How can a small protein grip a site that combines exposed strand backbone, hydrophobic side chains and a loop crowded with charges? Each calls for different chemistry. The target here is a DUF3467 domain-containing protein from Thermoprotei, and its partner is a 74-residue minibinder.

Target sequence: MSLPRFELKRSEGYRVVHASGALVSLNPNEGTIIFFVDRPSPRVNPDGSMSVEVIERELLVEVKLSPVGFKSLAMALLGNIQEFERRAGEIRIQPGIERRERDLSI

Starting binder: SELKELIEQYKELGFKVKITENKNGILTISAIRKDGSTITLVTNLNDYGPKSDEDVMRLITAHARSHLEFIKSQ

This is the structural model for those sequences.
Amino acid sequence: MSLPRFELKRSEGYRVVHASGALVSLNPNEGTIIFFVDRPSPRVNPDGSMSVEVIERELLVEVKLSPVGFKSLAMALLGNIQEFERRAGEIRIQPGIERRERDLSI
Amino acid sequence: SELKELIEQYKELGFKVKITENKNGILTISAIRKDGSTITLVTNLNDYGPKSDEDVMRLITAHARSHLEFIKSQ
């Protein structure tokens, strides 16, 4: 018997998404990652000016994993971040903006 | 406050809630059951530029409200 080989195939629904955040859950039966994007919904005020009254949270894709698969993905993500930062320096979200760490747990 | 009221609603659903913002502006809201099951929102508060502390608290409250509504829809 010859060794098996992998064939790469993109699903019919394959698409690229750009996410601004995620909803992530884990329980004994499964892990879930939902990527979303927040979109401002501008509105014209009575005086003719524009304002943002609503931010629409659009859920883009939901991925379900076994708990082991979820843990393995998290470990891989952390490993990639660590290697990247070792070579290219710390990842910063907005350079030059200082924020304070907050903990609001009750 | 509205945030305190939302935290009570989490508790009524059986969740302990943890809300953190790190130095880079990443907001994490975790709803945690006694068995360790979690539902966590992760988002970047910096998407709309620099904000006062008051504006940040309003955003955190809005995110918590949205997170709680998501939990209820499950």
């Amino acid at each position: 018997m010859s060794l098996p080989r992998f064939e790469l195939k993109r699903s019919e629904g394959y698409r690229v998404v750009h996410a601004s955040g995620a909803l992530v859950s884990l329980n004994p039966n499964e892990g879930t990652i939902i990527f979303f994007v927040d979109r401002p919904s501008p509105r014209v005020n009575p005086d003719g000016s524009m304002s943002v009254e609503v931010i629409e949270r659009e859920l883009l894709v939901e991925v379900k994993l076994s708990p082991v698969g979820f843990k393995s993905l998290a470990m891989a993500l952390l490993g990639n971040i660590q290697e990247f930062e070792r070579r290219a320096g710390e990842i910063r979200i907005q350079p030059g903006i200082e924020r304070r760490e907050r903990d609001l747990s009750i | 406050s509205e945030l305190k009221e939302l935290i009570e609603q989490y508790k009524e659903l059986g969740f302990k809630v943890k809300i953190t913002e790190n130095k880079n502006g990443i907001l994490t809201i975790s709803a945690i059951r006694k068995d360790g099951s979690t539902i966590t929102l992760v988002t970047n508060l910096n998407d709309y530029g620099p904000k006062s502390d008051e504006d940040v608290m309003r955003l955190i409250t809005a995110h918590a409200r949205s997170h709680l509504e998501f939990i209820k829809s499950q």

The structures are computer models, and every effect on binding is predicted from them rather than measured.

Initially, the binder's third strand pairs with the target strand from Ala22 to Leu26, its first strand runs along the target's C-terminal loop, and its second helix reaches target Leu23, Ile34 and Arg57. All mutations are in the binder. Each candidate is compared with the baseline, the best design so far.

Problem: What does K18R+F70L do to the starting design?

Solution: It is predicted to weaken binding. In the first strand, Arg18 keeps lysine's contact with target Ser105 and adds a salt bridge to target Asp103. In the second helix, Phe70 lay against target Leu23 and Ile34, while the smaller leucine reaches only Leu23. Poorer hydrophobic coverage may outweigh the new charge pair, though neither mutation is tested alone.

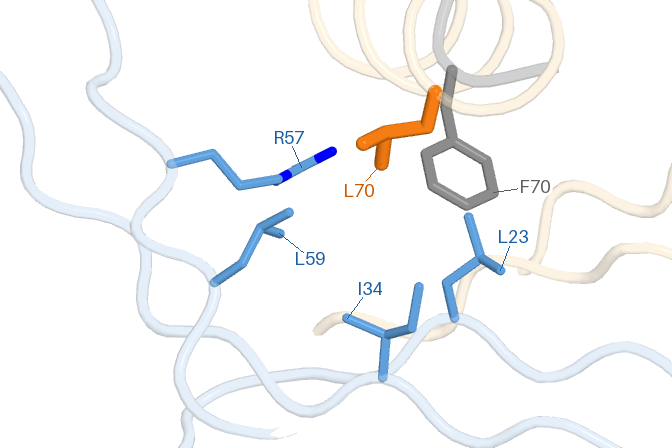
F70L near target Leu23, Ile34, Arg57 and Leu59, with the old side chain gray, the new one orange and target residues blue. Each close-up shows one of several predicted models, with close polar atoms joined by dashes; the text goes by what most predictions agree on, which may be fewer bonds.

Problem: How does K18T+E21F+D47E fare?

Solution: This candidate is predicted to weaken binding. Glu21, in the first strand, formed salt bridges with target Arg99 and Arg102 and a backbone hydrogen bond with the latter. Uncharged phenylalanine only grazes them, a likely cost. Thr18 loses target Ser105, and loop position 47 stays marginal to the interface.

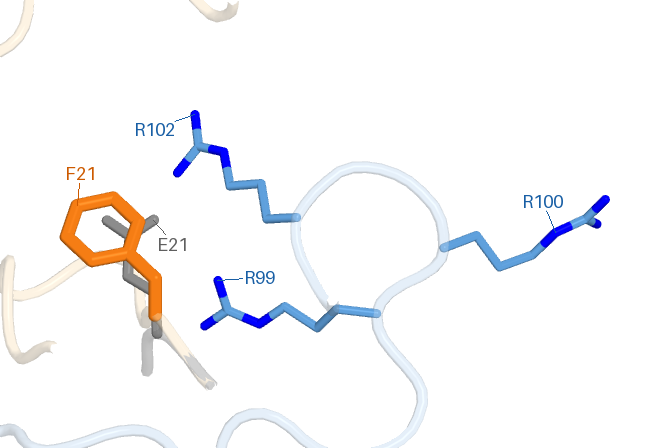
E21F beside target Arg99, Arg100 and Arg102.

Problem: What follows from E21S+N22S+N24K?

Solution: Weaker binding is predicted. Short, neutral Ser21 gives up both salt bridges, and binder Asp53 also loses its bridge to target Arg102. Position 22 remains peripheral, and loop residue Lys24 touches target Ile93 as asparagine did. The arginines seem to need acidic partners.

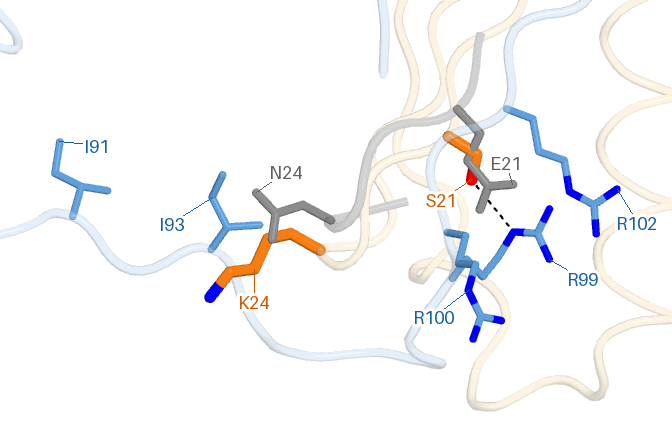
E21S and N24K among target Ile91, Ile93, Arg99, Arg100 and Arg102.

Problem: What is the effect of V42F+N46L+H63M?

Solution: The trio is predicted to weaken binding. Phe42, in the third strand, keeps the backbone bond to target Ala22 and adds packing there. However, loop residue Asn46 had a hydrogen bond to target Arg99, and helix residue His63 had one to target Arg57. Their nonpolar replacements make neither, which plausibly explains the loss.

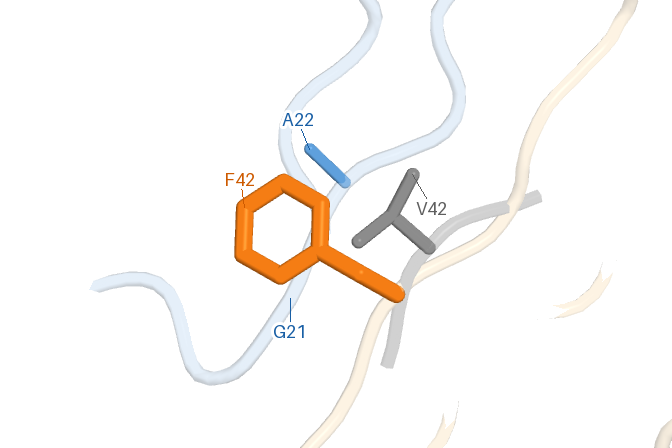
V42F next to target Gly21 and Ala22.

Problem: How does L41T+N46G compare with the baseline?

Solution: It too is predicted to weaken binding. From the third strand, Leu41 contacted target Leu23 and Phe36, but the smaller, more polar threonine loses Phe36. Gly46 has no side chain to bond with target Arg99. Either loss could matter.

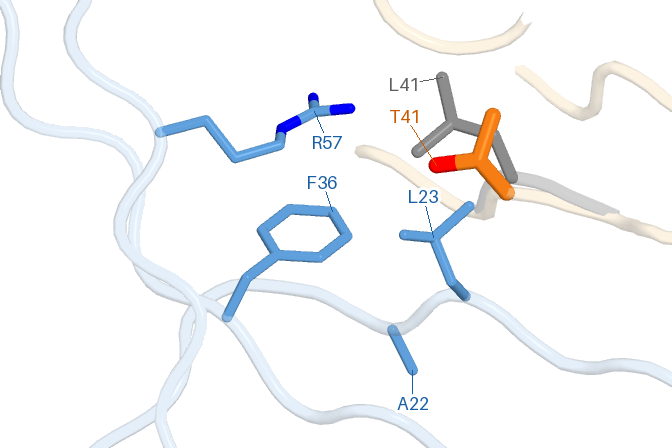
L41T facing target Ala22, Leu23, Phe36 and Arg57.

Problem: What happens with K51E+D53E?

Solution: The pair is predicted to strengthen binding and becomes the baseline. Loop residue Lys51 had no stable target contact, and glutamate merely brushes target Ile97. In the second helix, Glu53 retains aspartate's salt bridge to target Arg102. Elsewhere, binder Ile19 gains a backbone hydrogen bond to target Ser105, and binder Tyr48 meets target Asp38. Extra negative charge near an arginine-rich loop may help, as may glutamate's longer reach.

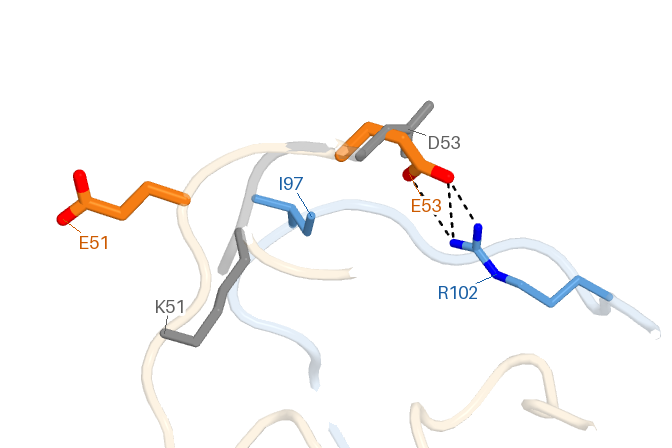
D53E and K51E with target Ile97 and Arg102.

Problem: What comes of L41F+E53D?

Solution: This is predicted to weaken binding greatly. Phe41 keeps leucine's contacts with target Leu23 and Phe36 and also reaches target Arg57, while the restored Asp53 still pairs with target Arg102. The contacts do not explain so large a drop, although the ring might crowd a space that fits leucine.

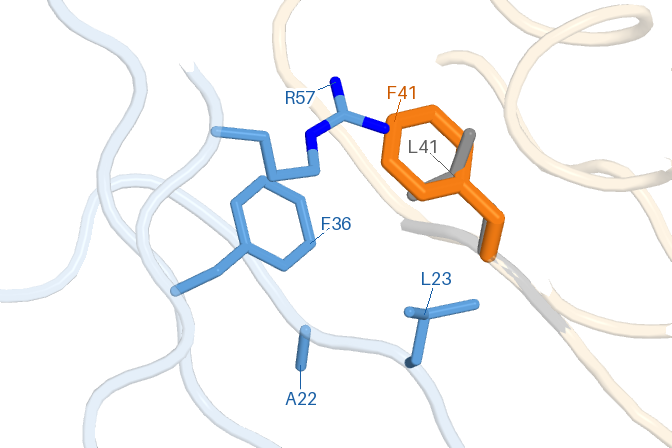
L41F facing target Ala22, Leu23, Phe36 and Arg57.

Problem: How does the design respond to L3F+E21P?

Solution: Much weaker binding is predicted. In the first helix, Phe3 rests against target Leu104, which leucine hardly reached. Pro21 has neither a charge nor a backbone NH, and the salt bridges to target Arg99 and Arg102 vanish along with the backbone bond. Binder Ile19 also loses its bonds to target Leu104 and Ser105, suggesting that proline disrupts pairing along the strand.

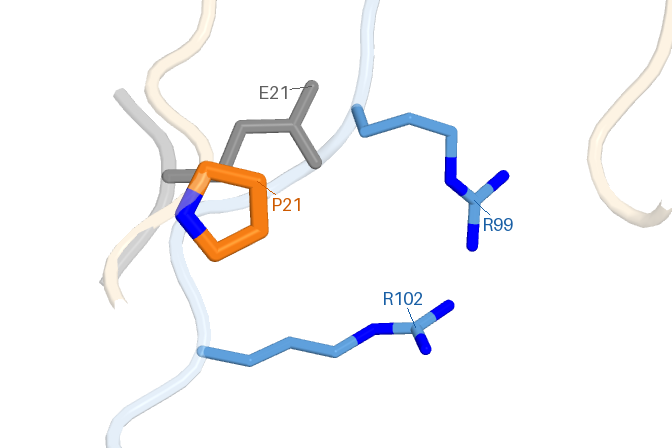
E21P beside target Arg99 and Arg102.

Problem: What does N22D+H63N+S66D do?

Solution: It is predicted to strengthen binding, and all three mutations join the baseline. In the second helix, Asn63 preserves histidine's hydrogen bond to target Arg57, while Asp66 turns serine's hydrogen bond with that arginine into a salt bridge. Asp22, like asparagine, only skims the target loop, and binder Asn24 gains a bond to the backbone of target Ile93. The charge pair is a plausible contributor, but its share is unknown.

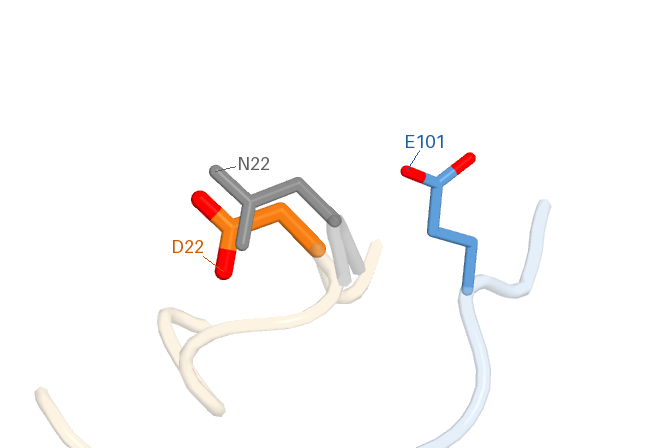
N22D near target Glu101.

Problem: What is the result of D66S+F70M?

Solution: This candidate is predicted to leave binding about the same, so the baseline stays. Ser66 returns to a hydrogen bond with target Arg57. Met70 keeps target Leu23 but trades Ile34 for Arg57. Either the mutations offset each other, or neither the salt bridge nor the Ile34 contact matters much alone.

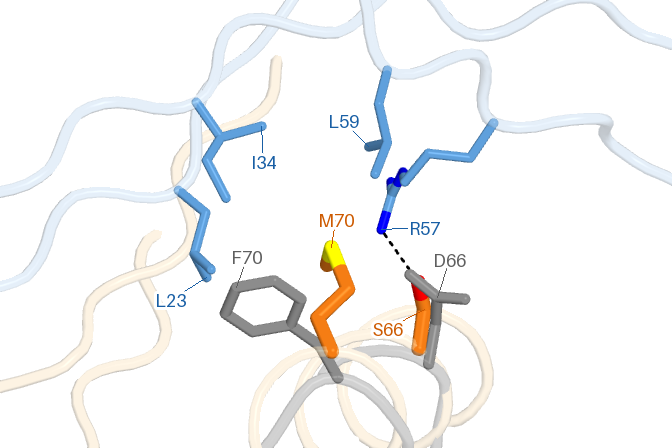
F70M and D66S near target Leu23, Ile34, Arg57 and Leu59.

Problem: How does I19V+N46T+N63S fare?

Solution: These mutations are predicted to weaken binding sharply. Val19, in the first strand, keeps both packing and backbone pairing with target Leu104. Thr46 loses the hydrogen bond to target Arg99, and Ser63 loses the one to target Arg57. Both remain polar, so asparagine's reach and geometry probably matter.

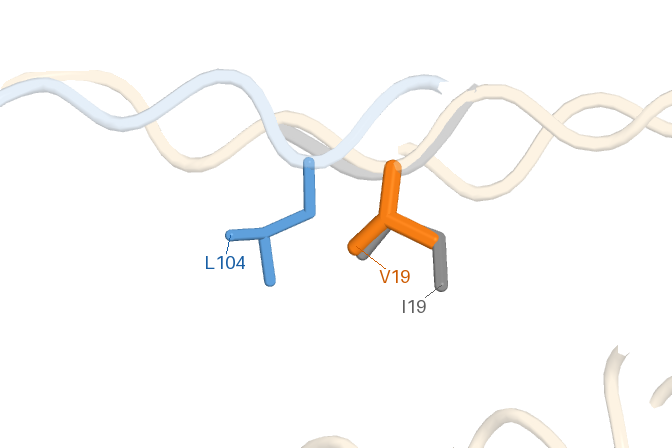
I19V against target Leu104.

Problem: What changes with K23E+T38S+N46F?

Solution: The prediction is weaker binding. Binder loop residue Lys23 formed a salt bridge with target Glu90, and glutamate puts like charges together instead, a probable penalty. Ser38 preserves the third strand's backbone bond to target Leu26. Phe46 lies against target Ile93, Pro95 and Arg99 but gives up asparagine's hydrogen bond.

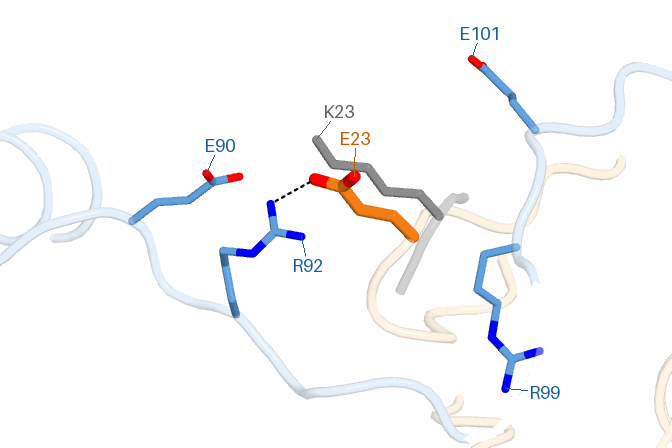
K23E among target Glu90, Arg92, Arg99 and Glu101.

Problem: What effect does P50A+E53R have?

Solution: It is predicted to weaken binding. Arg53 replaces the acidic partner of target Arg102 with a positive charge and finds no lasting contact. Loop position 50 loses only a glancing touch with target Arg99. Binder Glu21 also loses its bridge to Arg102 and binder Asn46 its bond to Arg99, so the charge reversal may unsettle the surrounding network.

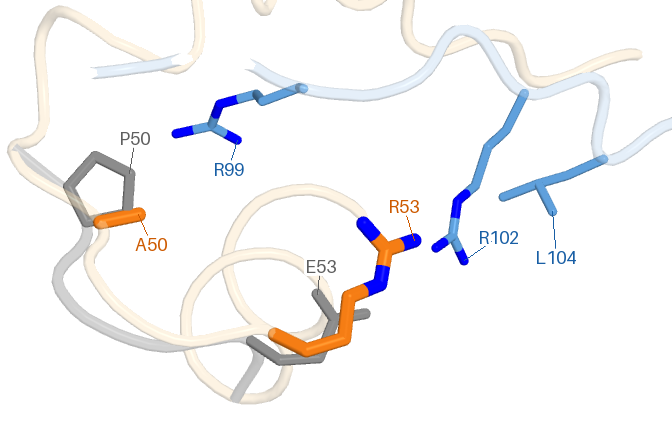
E53R and P50A near target Arg99, Arg102 and Leu104.

Problem: Where does I19M+E21D+V42L leave the design?

Solution: The combination is predicted to weaken binding. Met19 loses isoleucine's backbone bond and close packing with target Leu104. Asp21 still bridges to target Arg102 but loses Arg99 and the backbone bond, suggesting that length matters as well as charge. Leu42 stays paired with target Ala22.

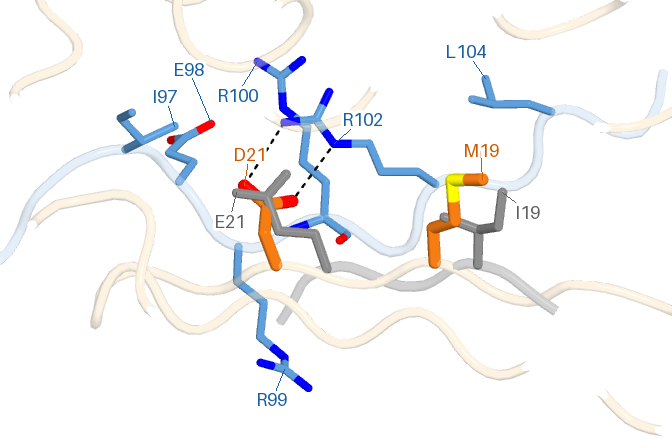
E21D and I19M with target Ile97, Glu98, Arg99, Arg100, Arg102 and Leu104.

Problem: What follows from I19R+I39N+V42F?

Solution: This is predicted to weaken binding severely, and the model yields no reliable bound arrangement, so new contacts cannot be described. Ile19, Ile39 and Val42 previously met target Leu104, Ser25 and Ala22, respectively. All three are beta-branched, a shape that favors strands, and replacing them together may undermine both pairing edges.

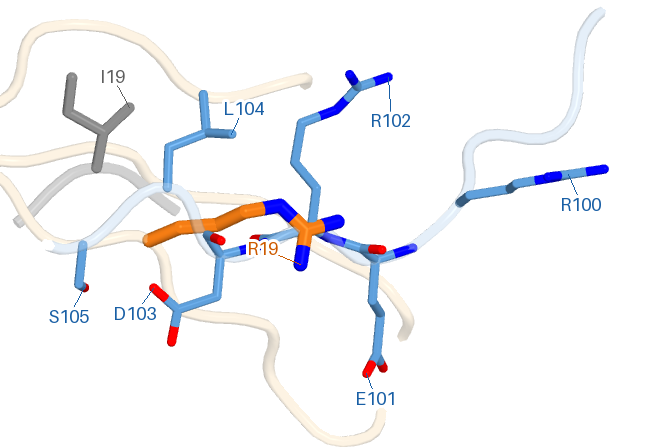
I19R, laid onto the earlier design's pose, beside the target stretch from Arg100 to Ser105.

Problem: How does I19L+I39L+N63E compare?

Solution: Far weaker binding is predicted. Leu19 keeps the contacts with target Leu104 and bonds to target Ser105, but Leu39 largely loses isoleucine's packing with target Ser25. Glu63 replaces a hydrogen bond to target Arg57 with a salt bridge, yet also sits close to target Asp38. Repulsion there and poorer strand packing could both contribute.

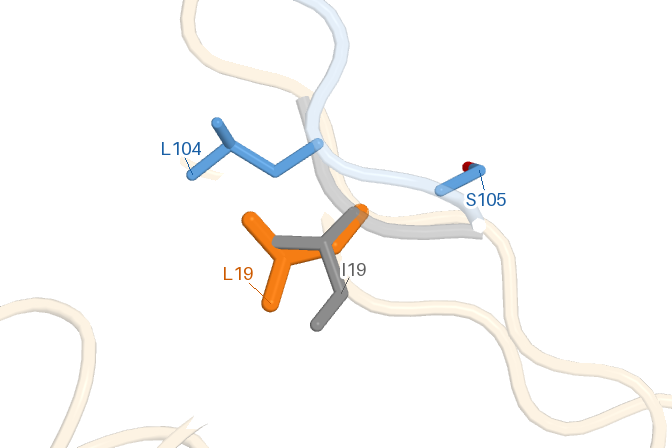
I19L against target Leu104 and Ser105.

The best design overall carries N22D+K51E+D53E+H63N+S66D. It is predicted to bind far better than the start, with a confidently modelled interface.

Final binder: SELKELIEQYKELGFKVKITEDKNGILTISAIRKDGSTITLVTNLNDYGPESEEDVMRLITANARDHLEFIKSQ

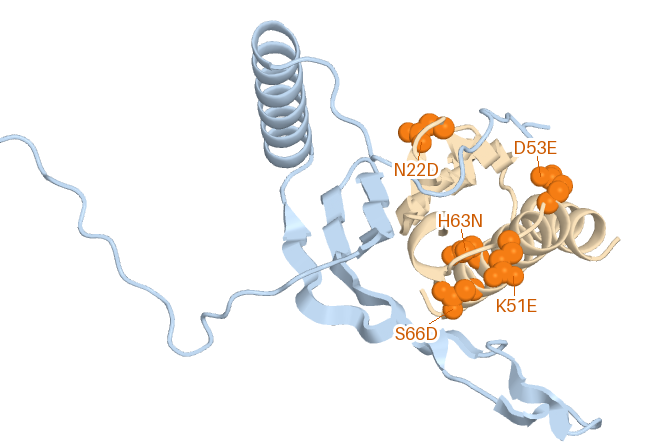
The final complex, with the target pale blue, the binder pale orange and the side chains that differ from the start as orange spheres.

Since mutations always come in groups, individual preferences are inferences. The predictions favor two backbone pairings: binder Thr38, Thr40 and Val42 with target Leu26, Val24 and Ala22, and binder Ile19 and Glu21 with target Leu104 and Arg102. Around these, they favor isoleucine at binder positions 19 and 39, leucine at 41 against target Leu23 and Phe36, and a large hydrophobic side chain such as phenylalanine at 70.

On the polar side, the favored arrangement places binder Glu21, Glu53 and Asn46 around target Arg99 and Arg102, with Glu51 in the binder's nearby loop, and binder Lys23 opposite target Glu90. Target Arg57 is best served by a neutral hydrogen-bonding partner at binder position 63, preferably asparagine, and by aspartate or perhaps serine at 66. The predictions discourage proline in the first strand, a smaller or bulkier residue at 41, trading hydrogen bonds for hydrophobic bulk, and like charges beside target Asp38, Glu90 or Arg102.